# Mutating a minibinder against an acyl carrier protein

The target is an acyl carrier protein from Streptosporangiales.

Target sequence: MSDKEIFEELRSIYAHLLAVDPATLTMDTDLRRDLEVDSLDLAEVARAAEERFGCSLDFDLAIRLRTVADAVALVRAAADRDLPVRAG

Starting binder sequence: SSLEERLEKVRELAEQNPEAKREVEEVERRYERGEISDEELFEEMAKAVNRAFFLYAIDTGDEAARRQARRVQGILLELWEEAGGDDEGARYFQ

In silico complex, binder last:
């Protein structure tokens, strides 16, 4: 998946789980400062992202993310490592 | 607070969550084998407990479980700060 596709899926997840207006989200959005989320919120997003992308995300890295761009990079790295067909 | 006091508090939290208890016991086994230093022990146990409560709350979707996970997070943050932990680590519990 491209970074743009990952970003669009994450934007949908953020909007749904965090009740934020997706139109306000950019790659530079600071997750904790701009969206006022805590570690539990980030863990929920990470779990939803694992389901959406078919990958495993490192919990420690997921809750230490700063920006949306960092989240896109985390997902891309995990998808490359975990490949959607690892169970098959 | 001493390392032992902080570890005791983390173990008490772990007793409230079966996954947390299992992970803490694994961390302690690694410590006993010399794979984890004294300095790493508290951090590893605290992270394991935090993760277990978060995942339980997320998996059940229960509001009481979410409140518990945030309460545990707050306790772990206090212990982290008492240990002299850095800001990067503190973010893990915020």
């Amino acid at each position: 998946m491209s970074d743009k596709e990952i970003f669009e899926e994450l934007r949908s997840i953020y909007a749904h789980l965090l009740a934020v207006d997706p139109a306000t989200l950019t790659m530079d959005t600071d997750l904790r400062r701009d969206l006022e989320v805590d570690s539990l919120d980030l863990a929920e997003v990470a779990r939803a992202a694992e389901e959406r992308f078919g990958c495993s995300l490192d919990f420690d890295l997921a809750i230490r993310l700063r920006t949306v761009a960092d989240a896109v990079a985390l997902v891309r790295a995990a998808a490359d490592r975990d490949l959607p067909v690892r169970a098959g | 607070s001493s390392l032992e006091e902080r570890l005791e508090k983390v173990r008490e939290l772990a007793e409230q969550n079966p996954e947390a208890k299992r992970e803490v016991e694994e961390v302690e086994r690694r410590y006993e084998r010399g794979e984890i230093s004294d300095e790493e022990l508290f951090e590893e146990m605290a992270k394991a407990v935090n993760r277990a409560f978060f995942l339980y709350a997320i998996d059940t979707g229960d509001e009481a479980a979410r409140r518990q996970a945030r309460r545990v997070q707050g306790i772990l943050l206090e212990l982290w700060e008492e240990a002299g932990g850095d800001d990067e680590g503190a973010r893990y519990f915020q």

Every structure described here, and every gain, loss or lack of change in binding, is a computational estimate rather than a measurement.

## Trial 1: R70->N

R70->N, in binder helix 4, is predicted to bind worse than the starting design. The arginine forms salt bridges with target D38 and D41 and rests against L40, whereas the short, neutral asparagine only grazes L40. Binder contacts with target R32 and R64 also disappear. Losing the charge pairs is the likely cost, and the starting sequence remains the working design.

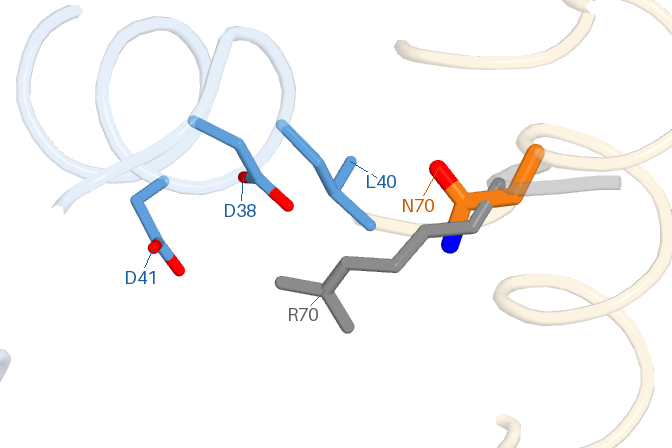
R70->N beside target D38, L40 and D41, with the old side chain gray, the new one orange and target residues blue. Throughout, dashed lines are the polar contacts of just the one model drawn; the description keeps to bonds found in a majority of the models.

## Trial 2: Q73->L

Predicted affinity is higher with Q73->L, also in helix 4. The glutamine brushes target D38, S39 and L40, while leucine makes no lasting contact. Elsewhere, binder E43 gains a salt bridge to target R64, binder F54 meets target I63, and binder Q94 loses its backbone hydrogen bond to target R32. The benefit may be indirect, with helix-friendly leucine steadying the fold. L73 enters the working design.

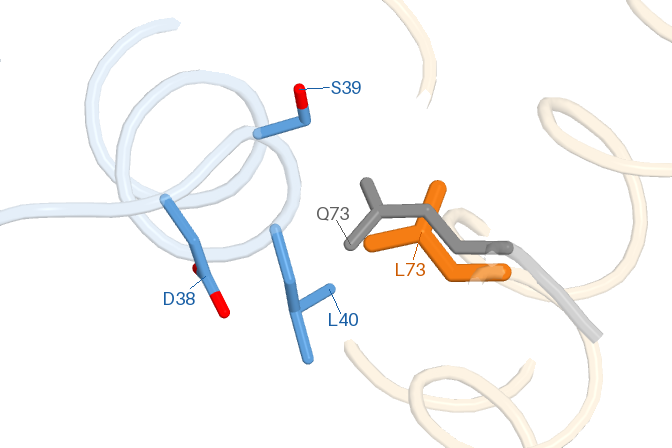
Q73->L near target D38, S39 and L40.

## Trial 3: R70->Y

R70->Y is predicted to be severely damaging. No reliable binding pose emerges, so the tyrosine's contacts are unknown. Like asparagine, it lacks the positive charge that pairs with target D38 and D41, and its rigid ring may also fit poorly there. R70 stays.

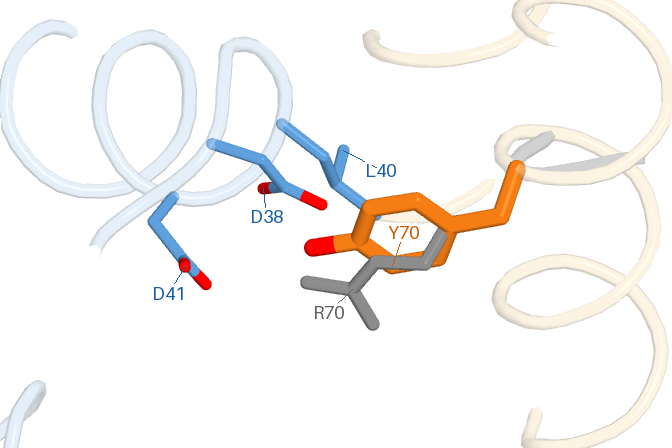
R70->Y overlaid on the earlier design's pose, with target D38, L40 and D41.

## Trial 4: Y92->F

In helix 5, Y92->F is expected to reduce affinity. Phenylalanine keeps the backbone hydrogen bond to target S39 and still lies against D60, I63 and R64, but has no hydroxyl to bond with D60. That missing bond probably matters, although binder E43 also loses its salt bridge to target R64 and binder R91 gains a backbone hydrogen bond to target S39. Tyrosine is kept.

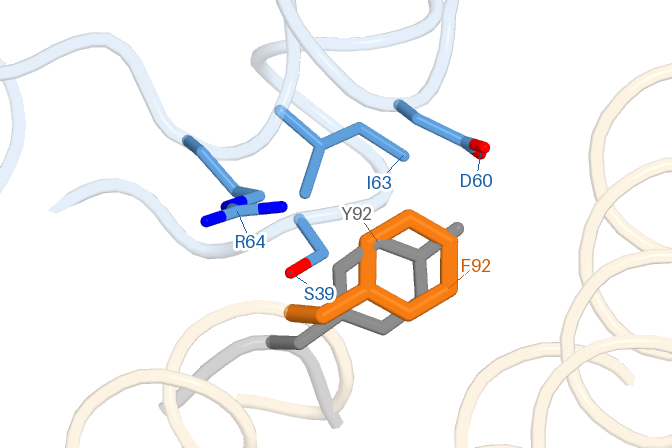
Y92->F with target S39, D60, I63 and R64.

## Trial 5: D59->P

The helix 3 mutation D59->P is predicted to diminish binding. Aspartate pairs with target R47, while proline has no stable partner, and the bridge from binder E43 to target R64 goes too. Besides removing a complementary charge, proline may disturb the helix because it cannot donate a backbone hydrogen bond. D59 remains.

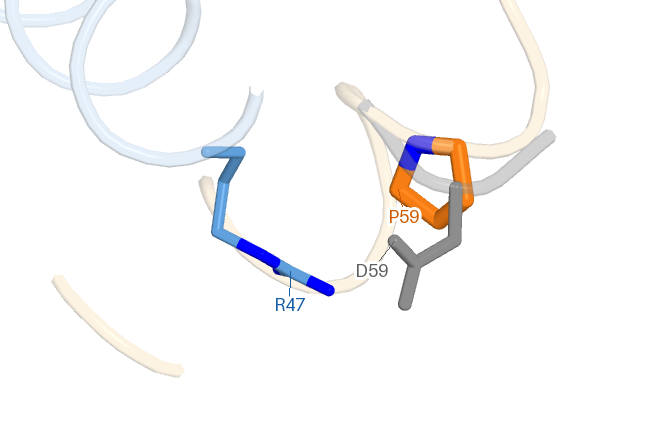
D59->P next to target R47.

## Trial 6: E88->R

With E88->R in helix 5, predicted affinity is lower. Both side chains only skim target R64, so the contacts offer no clear explanation. Repulsion between the two arginines is plausible, since charges act beyond touching distance. The mutation is dropped.

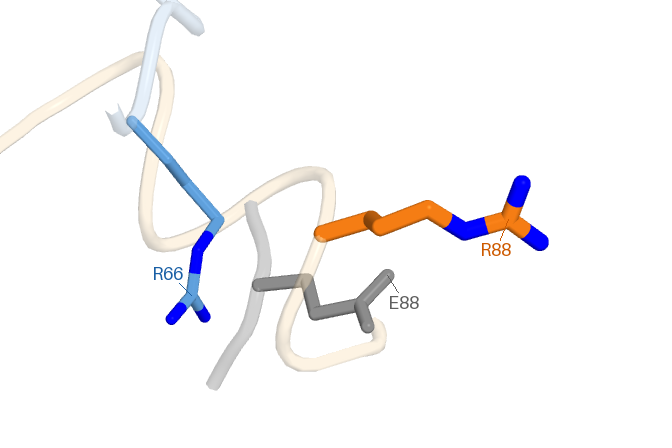
E88->R with the target's R66.

## Trial 7: Q94->E

Q94->E, at the binder's C-terminus, is predicted to bind worse. Either residue makes only glancing contact with target R32, D38 and S39. The added negative charge might be unwelcome near target D38, but the unchanged contacts leave the cause open. Q94 is retained.

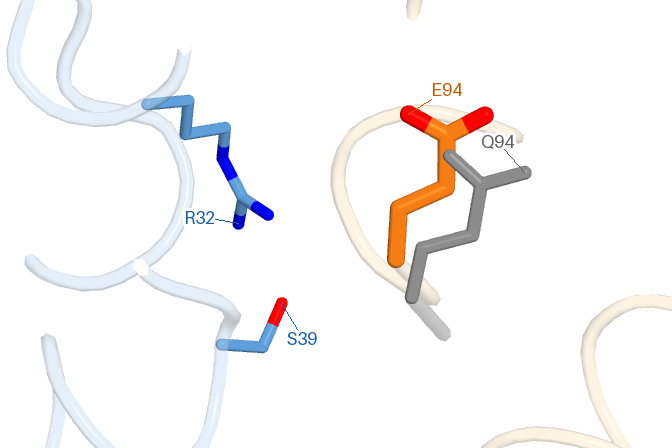
Q94->E near target R32 and S39.

## Trial 8: R66->T

R66->T, in binder helix 4, is expected to reduce affinity sharply. The arginine lies against target L40 and forms salt bridges with D41 and E44, while the variant cannot be placed on the target with confidence. Short, uncharged threonine presumably replaces neither the charge nor the long stem that covers L40. The working design keeps R66.

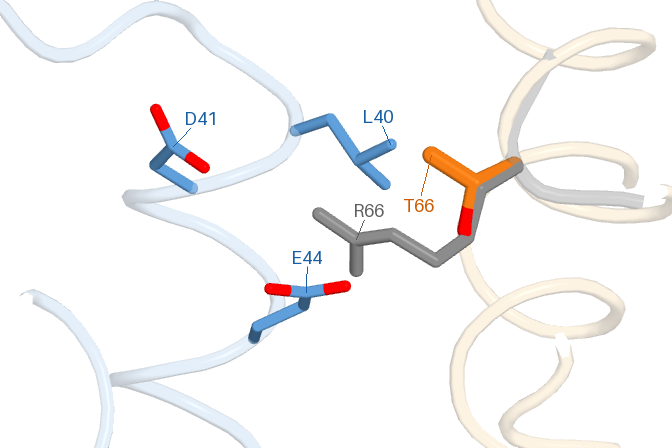
R66->T superimposed on the earlier design's pose, with target L40, D41 and E44.

## Trial 9: I58->P

Predicted affinity is far lower for I58->P. From helix 3, isoleucine nestles against target L40, A43, E44 and R47. The proline variant yields no dependable pose. It probably both gives up this packing and distorts the helix that presents binder F54 and D59. I58 stays.

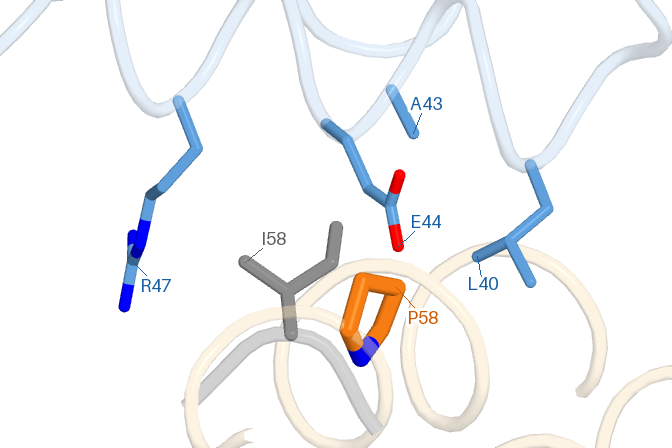
I58->P placed on the earlier design's pose, with target L40, A43, E44 and R47.

## Trial 10: R51->K

R51->K, in helix 3, is predicted to boost binding. Lysine keeps the positive charge and leans on target F59 as arginine does, while binder L55 gains contact with target R47. The slimmer side chain may let the helix settle more comfortably, though its own contacts show no difference. K51 joins L73 in the working design.

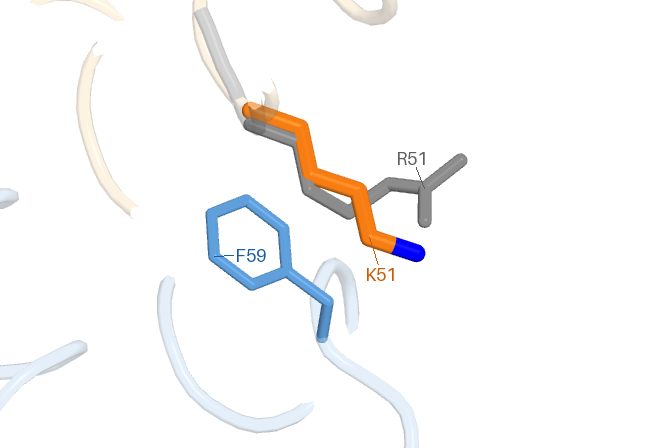
R51->K beside target F59.

## Trial 11: F54->M

F54->M is predicted to be tolerated, leaving affinity about the same. This helix 3 phenylalanine contacts target S39, L40, A43, F59 and I63, and methionine retains S39, L40 and F59. New packing of binder L55 against target F59 and binder L73 against target S39 may make up the difference. A flexible hydrophobic side chain seems adequate, but without a gain the working design keeps F54.

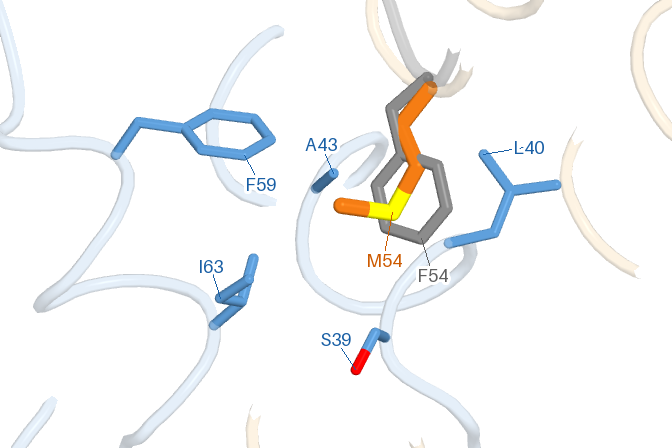
F54->M among target S39, L40, A43, F59 and I63.

## Trial 12: F54->Y

The F54->Y variant is predicted to bind much worse. Tyrosine still meets target S39, L40 and A43 but loses F59 and I63, and binder L55 parts from target R47. Its polar hydroxyl is probably hard to accommodate on this greasy surface. Methionine also gives up I63 without a predicted penalty, which points to target F59 as the more important partner. The mutation is set aside.

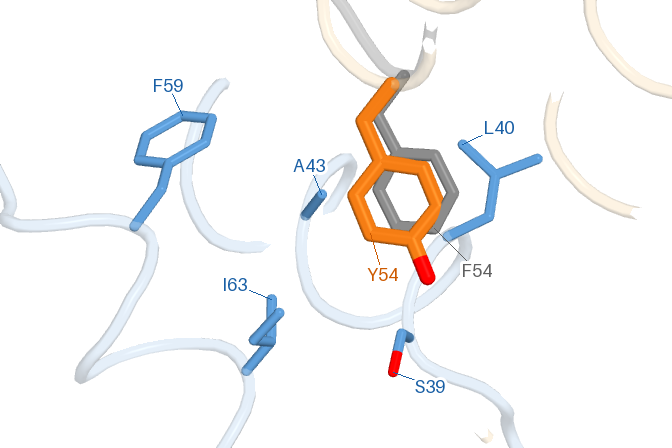
F54->Y among target S39, L40, A43, F59 and I63.

## Trial 13: L7->A

L7->A, in helix 1, is predicted to be damaging. Neither residue has a persistent contact with the target, so the interface does not explain the result. Trimming the leucine may loosen the binder's own packing. L7 is kept.

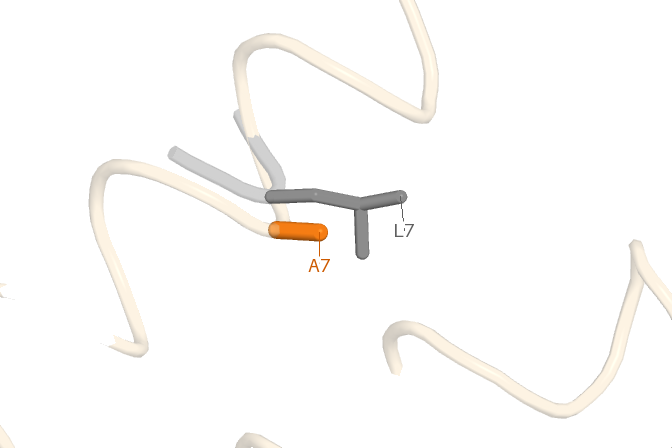
L7->A, with no target residue close enough to show.

## Trial 14: E43->R

E43->R, in helix 3, is expected to reduce affinity. Glutamate lightly touches target R64, whereas arginine holds no steady contact. Binder F54 also loses target I63. Binder K47 and R91 move away from the like charges of target R64 and R32, respectively, but any relief seems insufficient. As at binder position 88, an acid may suit the surroundings of R64 better. E43 remains.

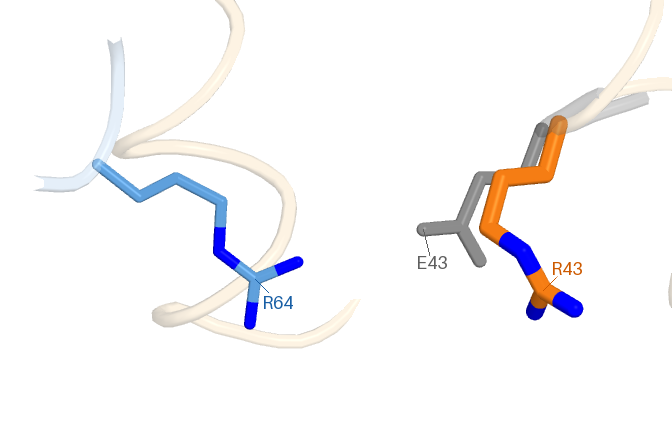
E43->R near target R64.

## Trial 15: N50->Q

N50->Q, in helix 3, is predicted to be advantageous. Asparagine grazes target F59 and I63, and the longer glutamine grazes S39 instead. Binder R91 no longer sits near target R32, which may ease repulsion, but packing is lost between binder F54 and target I63 and between binder L55 and target R47. These contacts do not clearly explain the gain. Q50 is carried forward.

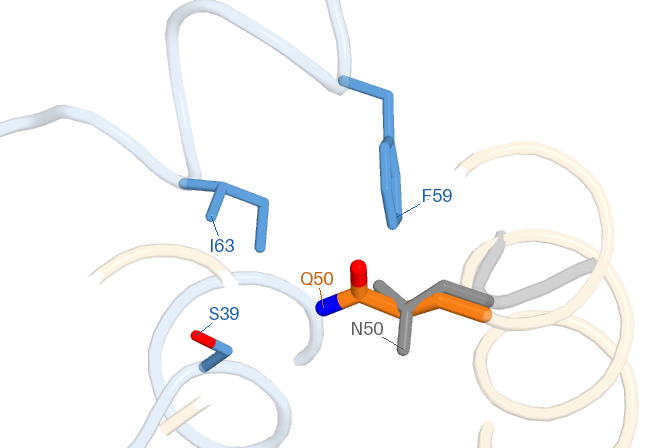
N50->Q with target S39, F59 and I63.

## Trial 16: I58->L

Predicted affinity is lower with I58->L. Leucine preserves the packing against target L40, A43 and E44 but loses R47. Since the two side chains share size and hydrophobic character, the position of the branch likely determines the fit. Isoleucine is retained.

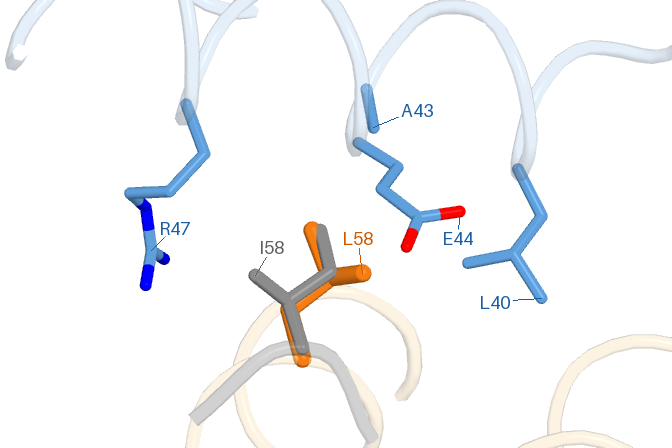
I58->L beside target L40, A43, E44 and R47.

## Trial 17: Q50->H

Q50->H is predicted to diminish binding greatly. Histidine settles against target F59, replacing glutamine's faint contact with S39. Added contact need not help: the ring may intrude where binder K51 and F54 already meet target F59, though the contacts do not establish this. Q50 stays.

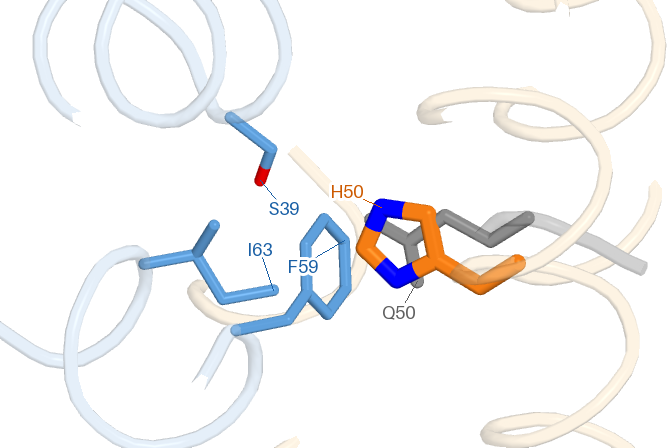
Q50->H with target S39, F59 and I63.

## Trial 18: I58->R

I58->R is predicted to bind far worse, and no trustworthy pose is found. A long, charged side chain probably cannot reproduce isoleucine's compact fit against target L40, A43, E44 and R47, and R47 may repel it. The working design is unchanged.

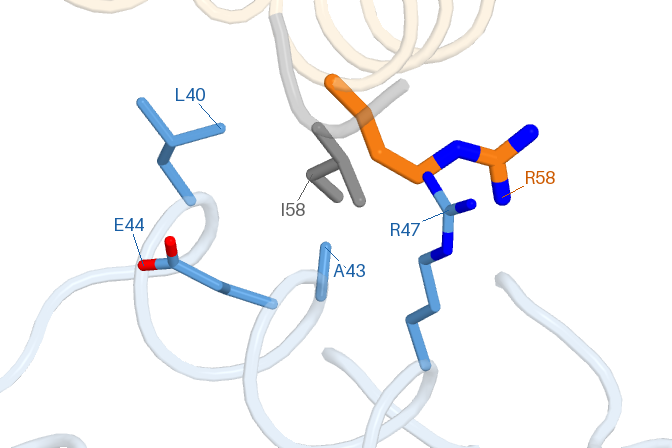
I58->R overlaid on the earlier design's pose, with target L40, A43, E44 and R47.

## Final design: N50->Q/R51->K/Q73->L

The best design overall carries N50->Q/R51->K/Q73->L. It is predicted to bind far better than the starting design, and its interface is modelled with confidence.

Final binder sequence: SSLEERLEKVRELAEQNPEAKREVEEVERRYERGEISDEELFEEMAKAVQKAFFLYAIDTGDEAARRQARRVLGILLELWEEAGGDDEGARYFQ

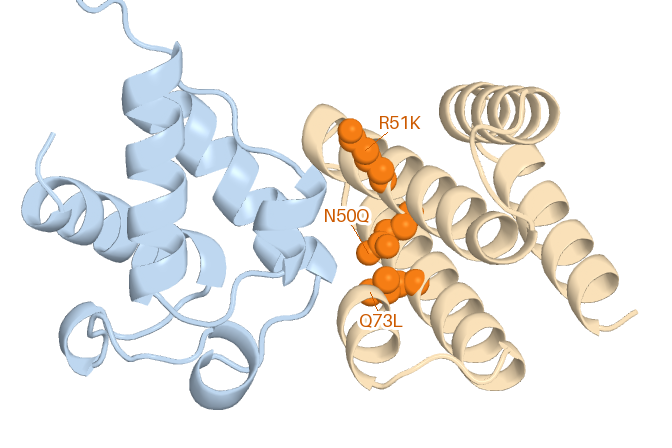
The final complex, with the target pale blue, the binder pale orange and side chains that differ from the start as orange spheres.

## What this target wants from a binder

The predictions favor a hydrophobic center flanked by complementary charges. On binder helix 3, position 54 suits phenylalanine or methionine against target L40 and F59, and position 58 prefers isoleucine, which reaches from target L40 to R47. On helix 4, arginines at 66 and 70 cover target L40 and pair with its acidic neighbors D38, D41 and E44. Binder D59 and E88 complement target R47 and R64, while binder Y92 offers a hydroxyl to target D60.

The predicted gains come from positions around these anchors: glutamine at 50, lysine at 51 and leucine at 73, none of which adds a firm contact of its own.

The predictions argue against neutral replacements for binder arginines 66 and 70, proline at 58 or 59, tyrosine at 54, histidine at 50, and arginine or even leucine at 58. They also disfavor removing the hydroxyl at 92, reversing the charges at 43 and 88, adding an acid at 94, and shrinking L7, even though it lies away from the interface.